# Reshaping a nanobody against phosphopantetheine-protein transferase

The nanobody covers a patch of strands and adjoining loops on a phosphopantetheine-protein transferase from Eubacteriales. This surface offers nonpolar side chains, polar groups and exposed backbone. All structures and outcomes here are computed from models of the interface, not measured.

Target sequence: MIKIYVEEFDLAEGENKHEREHQEGELLLRKGLKEDYGIEYGDGIPVPVLKGRHGKPQLKDYPHIYHNISHTEGLAACALGDVPVGIDVELIRPFSEKIIRKVMSDQEKEQYGKLKGEERTAFFFKIWTLKESYVKAAGWGITIPLTDFSFHLEPVGVTCSVPGVQVVQYCVKKRYILSICSFEQTEITISV

Starting nanobody: QVQLQESGGGLVQAGGSLRLSCAASAAVSRFLQYGWYRQAPGKERAAAAAASIDGYIYAADSVKGRFTISRDNAKNTVYLQMNSLKPEDTAVYYCAAQTQAGPGQVYWGQGTQVTVSS

Predicted complex (target, then binder):
Amino acid sequence: MIKIYVEEFDLAEGENKHEREHQEGELLLRKGLKEDYGIEYGDGIPVPVLKGRHGKPQLKDYPHIYHNISHTEGLAACALGDVPVGIDVELIRPFSEKIIRKVMSDQEKEQYGKLKGEERTAFFFKIWTLKESYVKAAGWGITIPLTDFSFHLEPVGVTCSVPGVQVVQYCVKKRYILSICSFEQTEITISV
Amino acid sequence: QVQLQESGGGLVQAGGSLRLSCAASAAVSRFLQYGWYRQAPGKERAAAAAASIDGYIYAADSVKGRFTISRDNAKNTVYLQMNSLKPEDTAVYYCAAQTQAGPGQVYWGQGTQVTVSS
């Protein structure tokens, strides 16, 4: 079972963007721990985490509760579950095409090349967030090189050329792409 | 498991209209993405129109301006309004939805025949 928490937020003038994004992610984690597991931390007490290898945080007090946090300008998301999970969110915005050759398979590059304008930009962030969520879900596990497999985007649904890669993707507020990945078939519930 | 049941297909003259319905066994308000695919004789099944929970709308170039997708949360039903129908719109139409249950799982209806005569 995986639960997803999402929150849009506005930066106040003078507010540190990085600190605010971190705070919003922590609030979602605390909310999810309380609602799904009955775990509460007192006000002002940060949720204890350990830095795992490659910097992925793990809950110090509850090593069997998996979580993953992602944030971008104006949006935070947190995944909680009893299995490893990856989540990635991105604001749809201009990007450097140099990253494409490291991320997209030949099939994905071919599809990308047929698109123009806003559709092309959105396609990039759809693939990017899927690939990032995959890497985050794998953590220390063995991963297939990103250019060696493909996500196939449909108007209804996303599939992967590799068996056992389970993904869910949707747009948030027509501005953000959110992707979730796991390697175990499980129920995913999105709290919006 | 979600069950989807299409209705409203049939025979119509070119220039006419039809409204397809897709009754769902689960709340359509919780569908992440939903839509209508169609398969014409001798062709592969392809998306005609779809929508996402956040309001994004897809329509194939061949149906833009003629087909409108909508949903009714109270009736647990997704609709496809098809106007200005053409003989090339003749196909079996399938309702499809991706829910929050199971990773990447897309549910399909059994299909309803739409035949547009010239």
């Amino acid at each position: 079972m995986i639960k997803i928490y999402v929150e849009e937020f506005d930066l106040a003038e003078g507010e540190n963007k990085h600190e605010r994004e971190h705070q919003e992610g922590e609030l979602l984690l605390r909310k999810g721990l309380k609602e799904d597991y009955g775990i509460e931390y007192g006000d002002g007490i940060p949720v204890p985490v350990l830095k795992g290898r490659h910097g992925k945080p793990q809950l110090k007090d509850y090593p069997h509760i998996y979580h993953n946090i992602s944030h971008t300008e104006g949006l935070a998301a947190c995944a909680l579950g009893d299995v490893p999970v990856g989540i990635d969110v991105e604001l749809i915005r201009p990007f450097s095409e140099k990253i494409i050759r490291k991320v997209m398979s030949d099939q994905e590059k071919e599809q990308y090349g047929k698109l123009k304008g806003e559709e092309r930009t959105a396609f990039f962030f759809k693939i990017w967030t899927l690939k990032e969520s995959y890497v985050k879900a794998a953590g220390w596990g063995i991963t297939i090189p990103l250019t060696d497999f493909s996500f196939h985007l449909e108007p209804v649904g996303v599939t992967c050329s590799v068996p056992g890669v389970q993904v869910v993707q949707y747009c948030v507020k027509k501005r953000y792409i959110l992707s979730i990945c796991s390697f175990e078939q499980t129920e995913i519930t999105i709290s919006v | 498991q979600v069950q989807l049941q299409e209705s409203g297909g049939g025979l119509v003259q070119a220039g006419g209209s039809l409204r397809l319905s897709c009754a769902a066994s689960a709340a359509v308000s919780r569908f992440l993405q939903y839509g209508w695919y169609r398969q014409a004789p001798g062709k592969e099944r392809a998306a005609a129109a779809a929508a996402s929970i956040d309001g994004y709308i897809y329509a194939a170039d061949s149906v833009k301006g003629r087909f409108t997708i909508s949903r009714d949360n109270a009736k647990n039903t997704v609709y496809l309004q098809m106007n200005s129908l053409k003989p090339e719109d003749t196909a079996v139409y399938y309702c499809a939805a991706q829910t929050q249950a199971g990773p990447g799982q897309v549910y399909w209806g059994q299909g309803t025949q739409v035949t547009v005569s010239s």

Numbering is sequential along each chain, not by an antibody scheme. Each step alters the parent, the best nanobody so far.

## Around the target's Pro155, Val156 and Cys171

Step 1 changes valine 106 to phenylalanine in CDR3, where the valine rests against the target's Val156. The result is a large predicted loss. The variant cannot be placed reliably, perhaps because an aromatic ring is too big for this space.

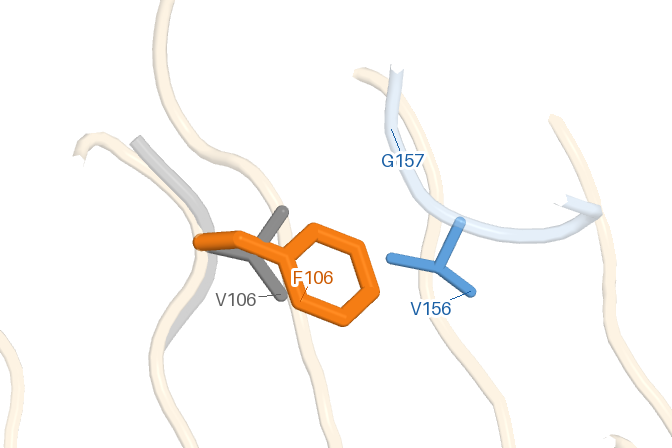
Valine 106 to phenylalanine, overlaid on the parent's pose near target Val156 and Gly157, with the old side chain gray, the new one orange and target residues blue. Here and below, any dashes link polar atoms that lie close in one sampled model; the text counts only contacts that most of the models share.

Step 2 makes two CDR2 replacements, isoleucine 53 to glycine and aspartate 54 to asparagine. Ile53 has no consistent partner, while Asp54 lies against target Cys171. A large predicted loss follows, with no dependable binding mode. Glycine may loosen the loop, or the lost charge may matter.

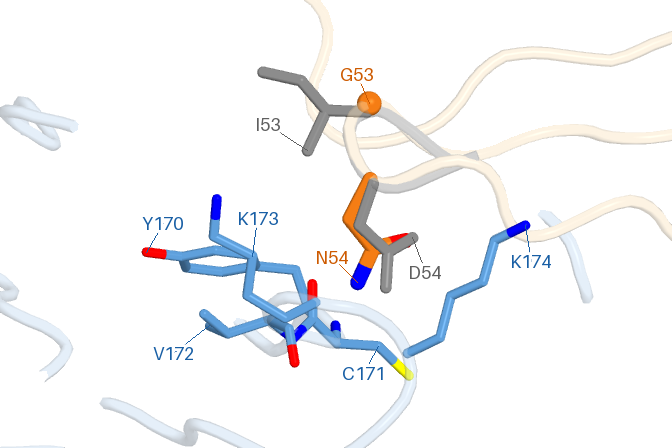
Isoleucine 53 to glycine and aspartate 54 to asparagine, overlaid on the parent's pose beside target Tyr170 through Lys174.

Step 3 combines alanine 50 to leucine in CDR2 with glycine 102 to glutamine in CDR3. Ala50 sits against target Pro155, and Gly102 grazes target Thr186, Glu187 and Ile188. The predicted loss is large, and the complex is left uncertain. Leucine may crowd the proline, although neither replacement is tested alone.

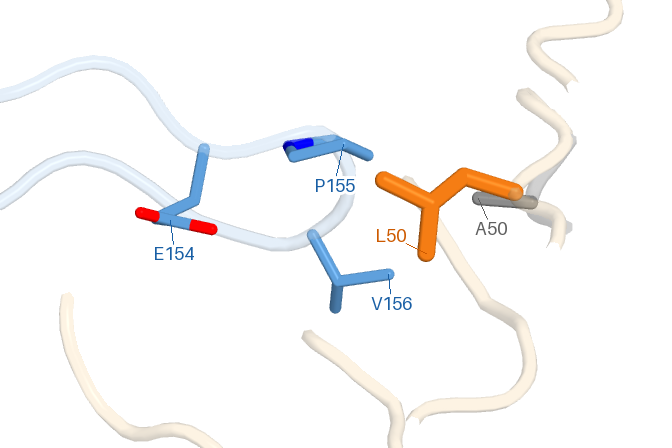
Alanine 50 to leucine, overlaid on the parent's pose near target Glu154, Pro155 and Val156.

## CDR2 and the stretch of CDR3 facing target Gln185

Step 4 changes glycine 55 to glutamate and proline 103 to serine. Gly55 brushes target Lys174, while Pro103 leans on target Gln185. The prediction is essentially unchanged, and the parent stays. Glu55 forms no salt bridge with the lysine, and Ser103 hydrogen-bonds to the backbone of target Thr186, possibly offsetting the lost packing.

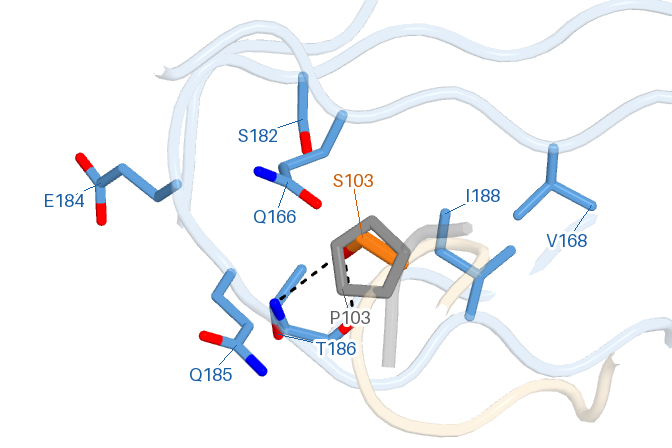
Proline 103 to serine, with target Gln185, Thr186 and Ile188.

Step 5 turns tyrosine 58 to aspartate in CDR2, where the tyrosine lies on target Pro155. This brings a large predicted loss and no trustworthy placement. A short, charged side chain is probably a poor cover for proline's nonpolar ring.

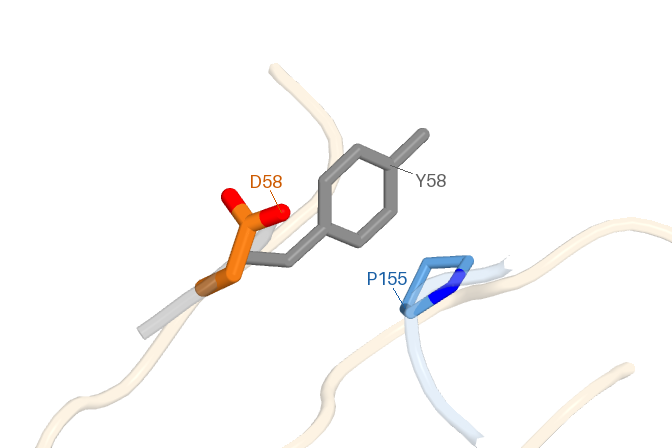
Tyrosine 58 to aspartate, beside target Pro155.

Step 6 pairs arginine 30 to serine in CDR1 with glycine 102 to arginine. Arg30 has no stable contact, and Gly102 skims target Thr186 through Ile188. Neither gain nor loss is predicted, so the parent is kept. Arg102 just reaches target Gln185. The nanobody's Leu32, Ile53 and Asp54 pick up contacts with target Val168, Tyr170 and the Cys171 backbone, while its Pro103 and Val106 leave target Gln185 and Val156. These shifts may cancel out.

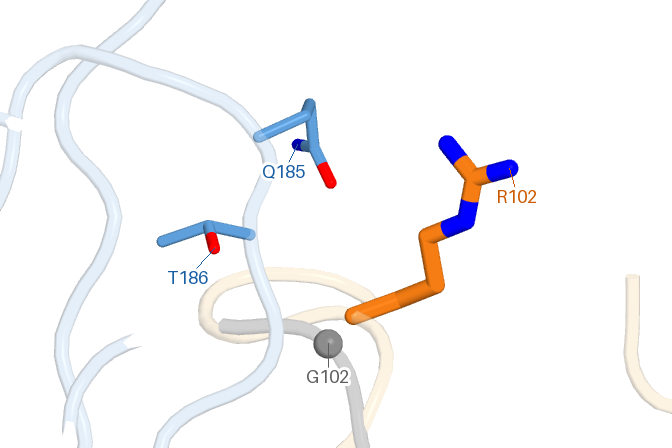
Glycine 102 to arginine, near target Gln185 and Thr186.

Step 7 changes tyrosine 56 to histidine, at a CDR2 position in glancing contact with target Lys174. It yields a predicted gain and becomes the parent. His56 touches the lysine just as lightly, so its contacts do not explain the gain. A smaller ring might let the loop settle differently.

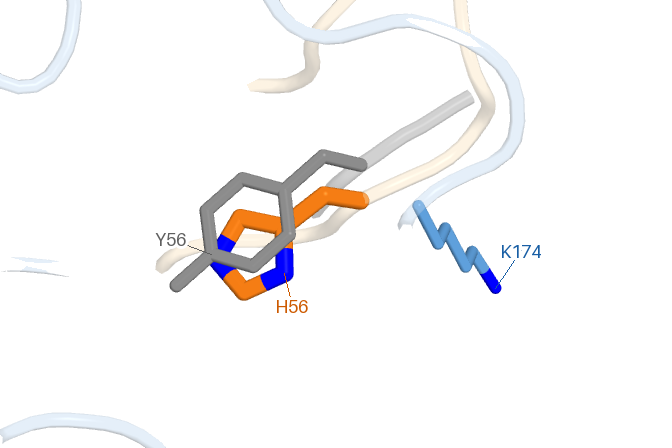
Tyrosine 56 to histidine, beside target Lys174.

## CDR1 and the base of CDR3

Step 8 joins tyrosine 34 to serine in CDR1 with glycine 102 to arginine. Tyr34 grazes target Val156, and in this parent Gly102 shares a backbone-to-backbone hydrogen bond with target Ile188. The outcome is a predicted loss. Arg102 rests on target Gln185 instead of making that bond. The three contacts gained elsewhere in step 6 reappear, but Leu32 leaves target Ile190 and Asp54 leaves target Lys174. Since arginine was tolerated earlier, the cost may come from Ser34 or from this parent's different contacts.

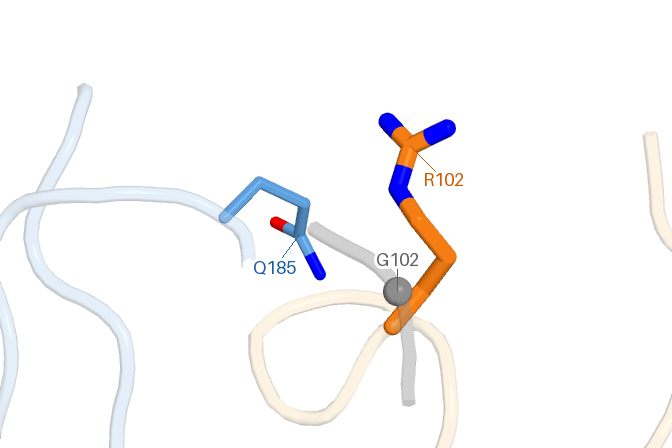
Glycine 102 to arginine near target Gln185, with the parent overlaid on the new pose.

Step 9 changes glycine 55 to leucine and, in CDR3, glutamine 98 to arginine. Gly55 brushes target Lys174, while Gln98 lightly touches target Val156, Gly157 and Val167 through Gln169. A large loss is predicted, with no reliable arrangement of the pair. Arginine may not fit between the target's loop and strand, though the leucine could contribute.

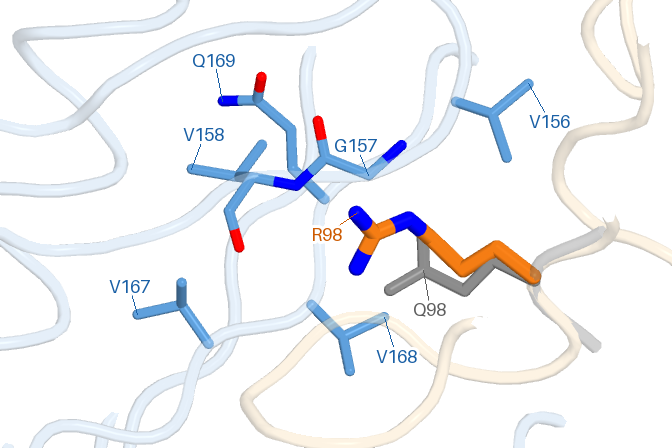
Glutamine 98 to arginine, overlaid on the parent's pose among target Val156, Gly157 and Val167 through Gln169.

Step 10 takes glycine 35 to valine in CDR1, just within reach of target Val156. The variant suffers a large predicted loss and has no convincing placement. Glycine's faint contact may conceal a tight space with no room for a branched side chain.

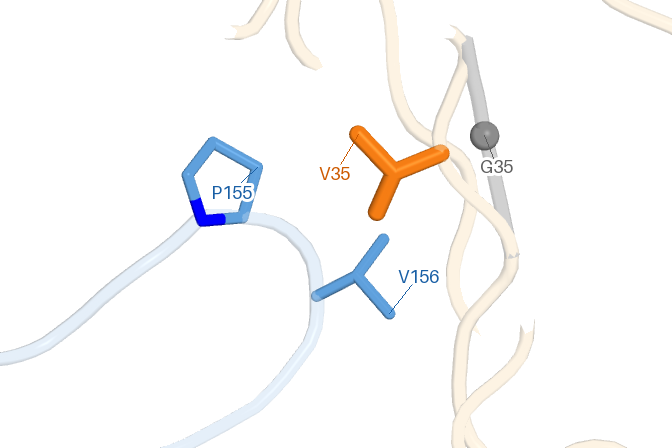
Glycine 35 to valine, overlaid on the parent's pose near target Pro155 and Val156.

Step 11 couples alanine 50 to leucine with glutamine 98 to valine. Ala50 meets target Pro155, and Gln98 skims the loop and strand around target Val156 and Val167. The predicted loss is large, and the binding mode is unresolved. Both variants carrying Leu50 fare badly, which fits crowding, but valine also removes a polar group near target backbone.

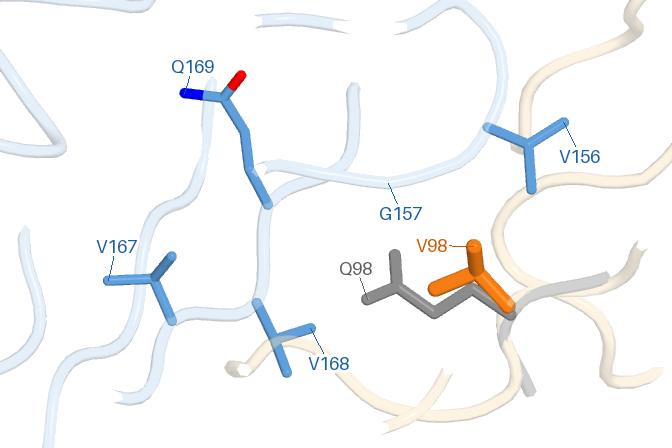
Glutamine 98 to valine, overlaid on the parent's pose near target Val156, Gly157 and Val167 through Gln169.

## Across the target's strands and flanking loops

Step 12 changes tyrosine 58 to leucine and glycine 102 to asparagine. Tyr58 covers target Pro155, and Gly102 bonds to the backbone of target Ile188. The pair gives a predicted gain, and both join His56 in the parent.

Leu58 still covers the proline, suggesting that nonpolar bulk suffices there, and Asn102 hydrogen-bonds to target Gln185. Arg30 gains a salt bridge with target Glu187, Leu32 shifts from target Tyr170 to Val168, and Asp54 leaves target Lys174 to bond with the Cys171 backbone. The benefit could come from either replacement or the wider rearrangement.

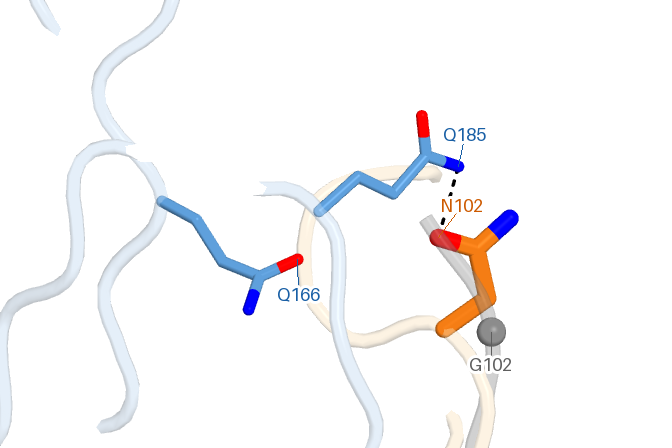
Glycine 102 to asparagine near target Gln166 and Gln185, with the parent overlaid on the new pose.

Step 13 tests glutamine 98 to arginine alone. Gln98 now hydrogen-bonds to the backbone of target Val167. A large predicted loss results, without a dependable complex. Arginine is enough to do the damage here, probably because its length and charge suit this site less well than a neutral amide.

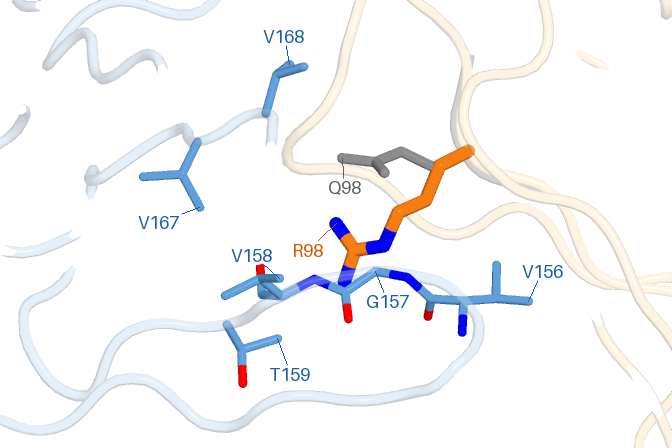
Glutamine 98 to arginine, overlaid on the parent's pose near target Val156 through Thr159, Val167 and Val168.

Step 14 changes leucine 32 to methionine and asparagine 102 to histidine. In CDR1, Leu32 nestles against target Val168 and Ile190, while Asn102 bonds to target Gln185. The predicted loss is large, and no clear binding mode emerges. Flexible methionine may fit less snugly, or histidine may miss the hydrogen bond.

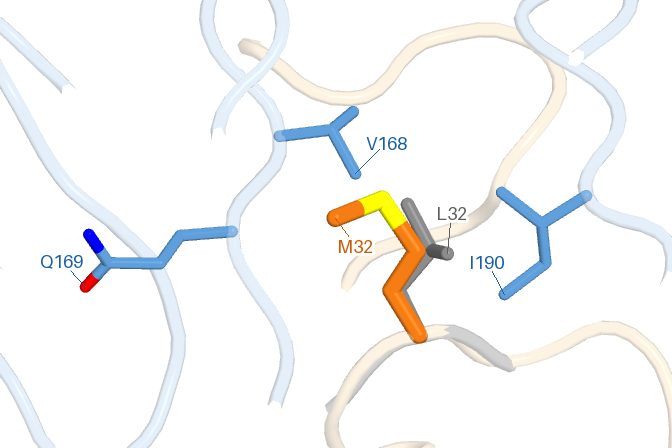
Leucine 32 to methionine, overlaid on the parent's pose beside target Val168, Gln169 and Ile190.

Step 15 turns glycine 104 to asparagine in CDR3, where the glycine's backbone hydrogen-bonds to target Gln166. This produces a large predicted loss. Asn104 lies against Gln166 and bonds to target Gln185, but the nanobody loses its Arg30 salt bridge and the bond from Gln98 to target Val167. Asp54 switches its bond from target Cys171 to Lys174. The new local contacts seem to come at the expense of the overall fit.

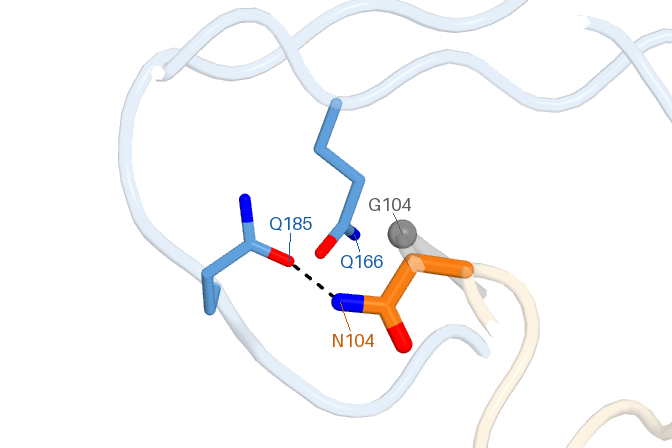
Glycine 104 to asparagine, with target Gln166 and Gln185.

Step 16 combines glycine 35 to phenylalanine with glycine 104 to threonine. Gly35 grazes target Val156, and the Gly104 backbone bonds to target Gln166. The model predicts a large loss and cannot settle on a placement. Both positions have already resisted a side chain, so either could be responsible.

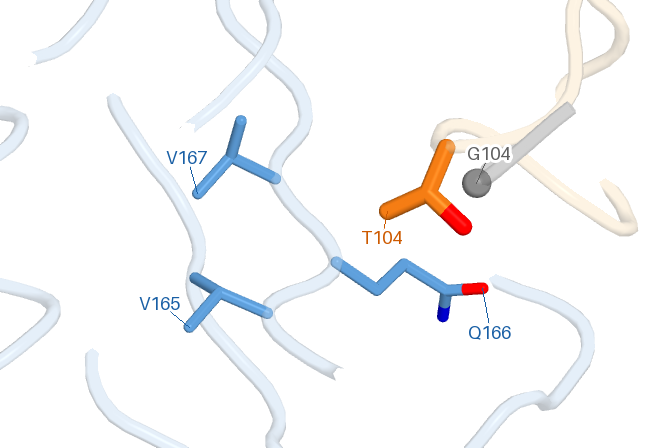
Glycine 104 to threonine, overlaid on the parent's pose near target Val165, Gln166 and Val167.

Step 17 changes glutamine 33 to serine in CDR1 and aspartate 54 to asparagine. Gln33 rests on target Val156 and bonds to the Gly157 backbone, while Asp54 lies against target Cys171 and bonds to its backbone. Together the replacements cause a large predicted loss. Ser33 keeps only the packing, Asn54 keeps only the hydrogen bond, and Gln98 loses its bond to target Val167. Serine is probably too short to reach Gly157, though Asn54, also present in step 2, may share the blame.

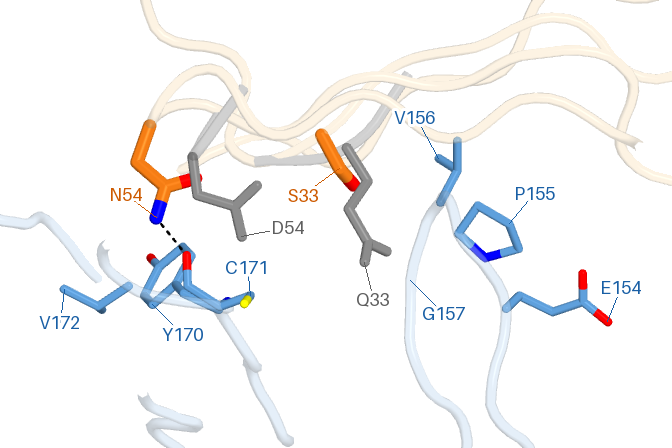
Glutamine 33 to serine and aspartate 54 to asparagine, with target Val156, Gly157 and Cys171.

## The whole interface

The best design comes from step 12 and shows a large predicted gain over the start. It carries tyrosine 56 to histidine, tyrosine 58 to leucine and glycine 102 to asparagine.

Final nanobody: QVQLQESGGGLVQAGGSLRLSCAASAAVSRFLQYGWYRQAPGKERAAAAAASIDGHILAADSVKGRFTISRDNAKNTVYLQMNSLKPEDTAVYYCAAQTQANPGQVYWGQGTQVTVSS

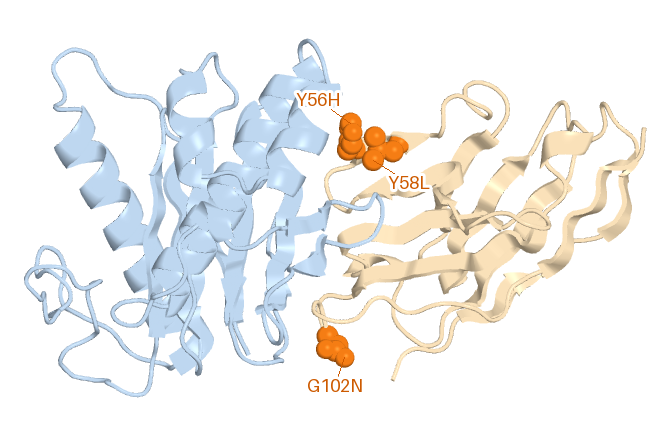
The final complex, with the target pale blue, the nanobody pale orange and side chains that differ from the start as orange spheres.

The predictions favor a close, nonpolar fit around the target's Pro155 and Val156. The nanobody's Ala47, Ala50 and Leu58 cover the proline, and its Gln33, Tyr37, Ala96 and Val106 surround the valine. Its Leu32, Ile53 and Pro103 cover a second nonpolar patch, formed by target Val168, Ile188 and Ile190.

They also favor polar residues that reach the target's backbone, as the nanobody's Gln33, Tyr37, Asp54, Gln98 and Gln100 do. Further links run from Arg30 to target Glu187, Tyr37 to target Glu154, Asn102 to target Gln185 and the Gly104 backbone to target Gln166. Histidine is preferred to tyrosine at nanobody position 56, for reasons the contacts leave open.

Single replacements in the nanobody argue against valine at 35, asparagine at 104, aspartate at 58, arginine at 98 and phenylalanine at 106. Paired ones warn, less firmly, against enlarging Ala50, shortening Gln33 or neutralizing Asp54. Overall, predicted binding is best when the small residues facing the target's Pro155 and Val156 stay small and Gly104 remains glycine.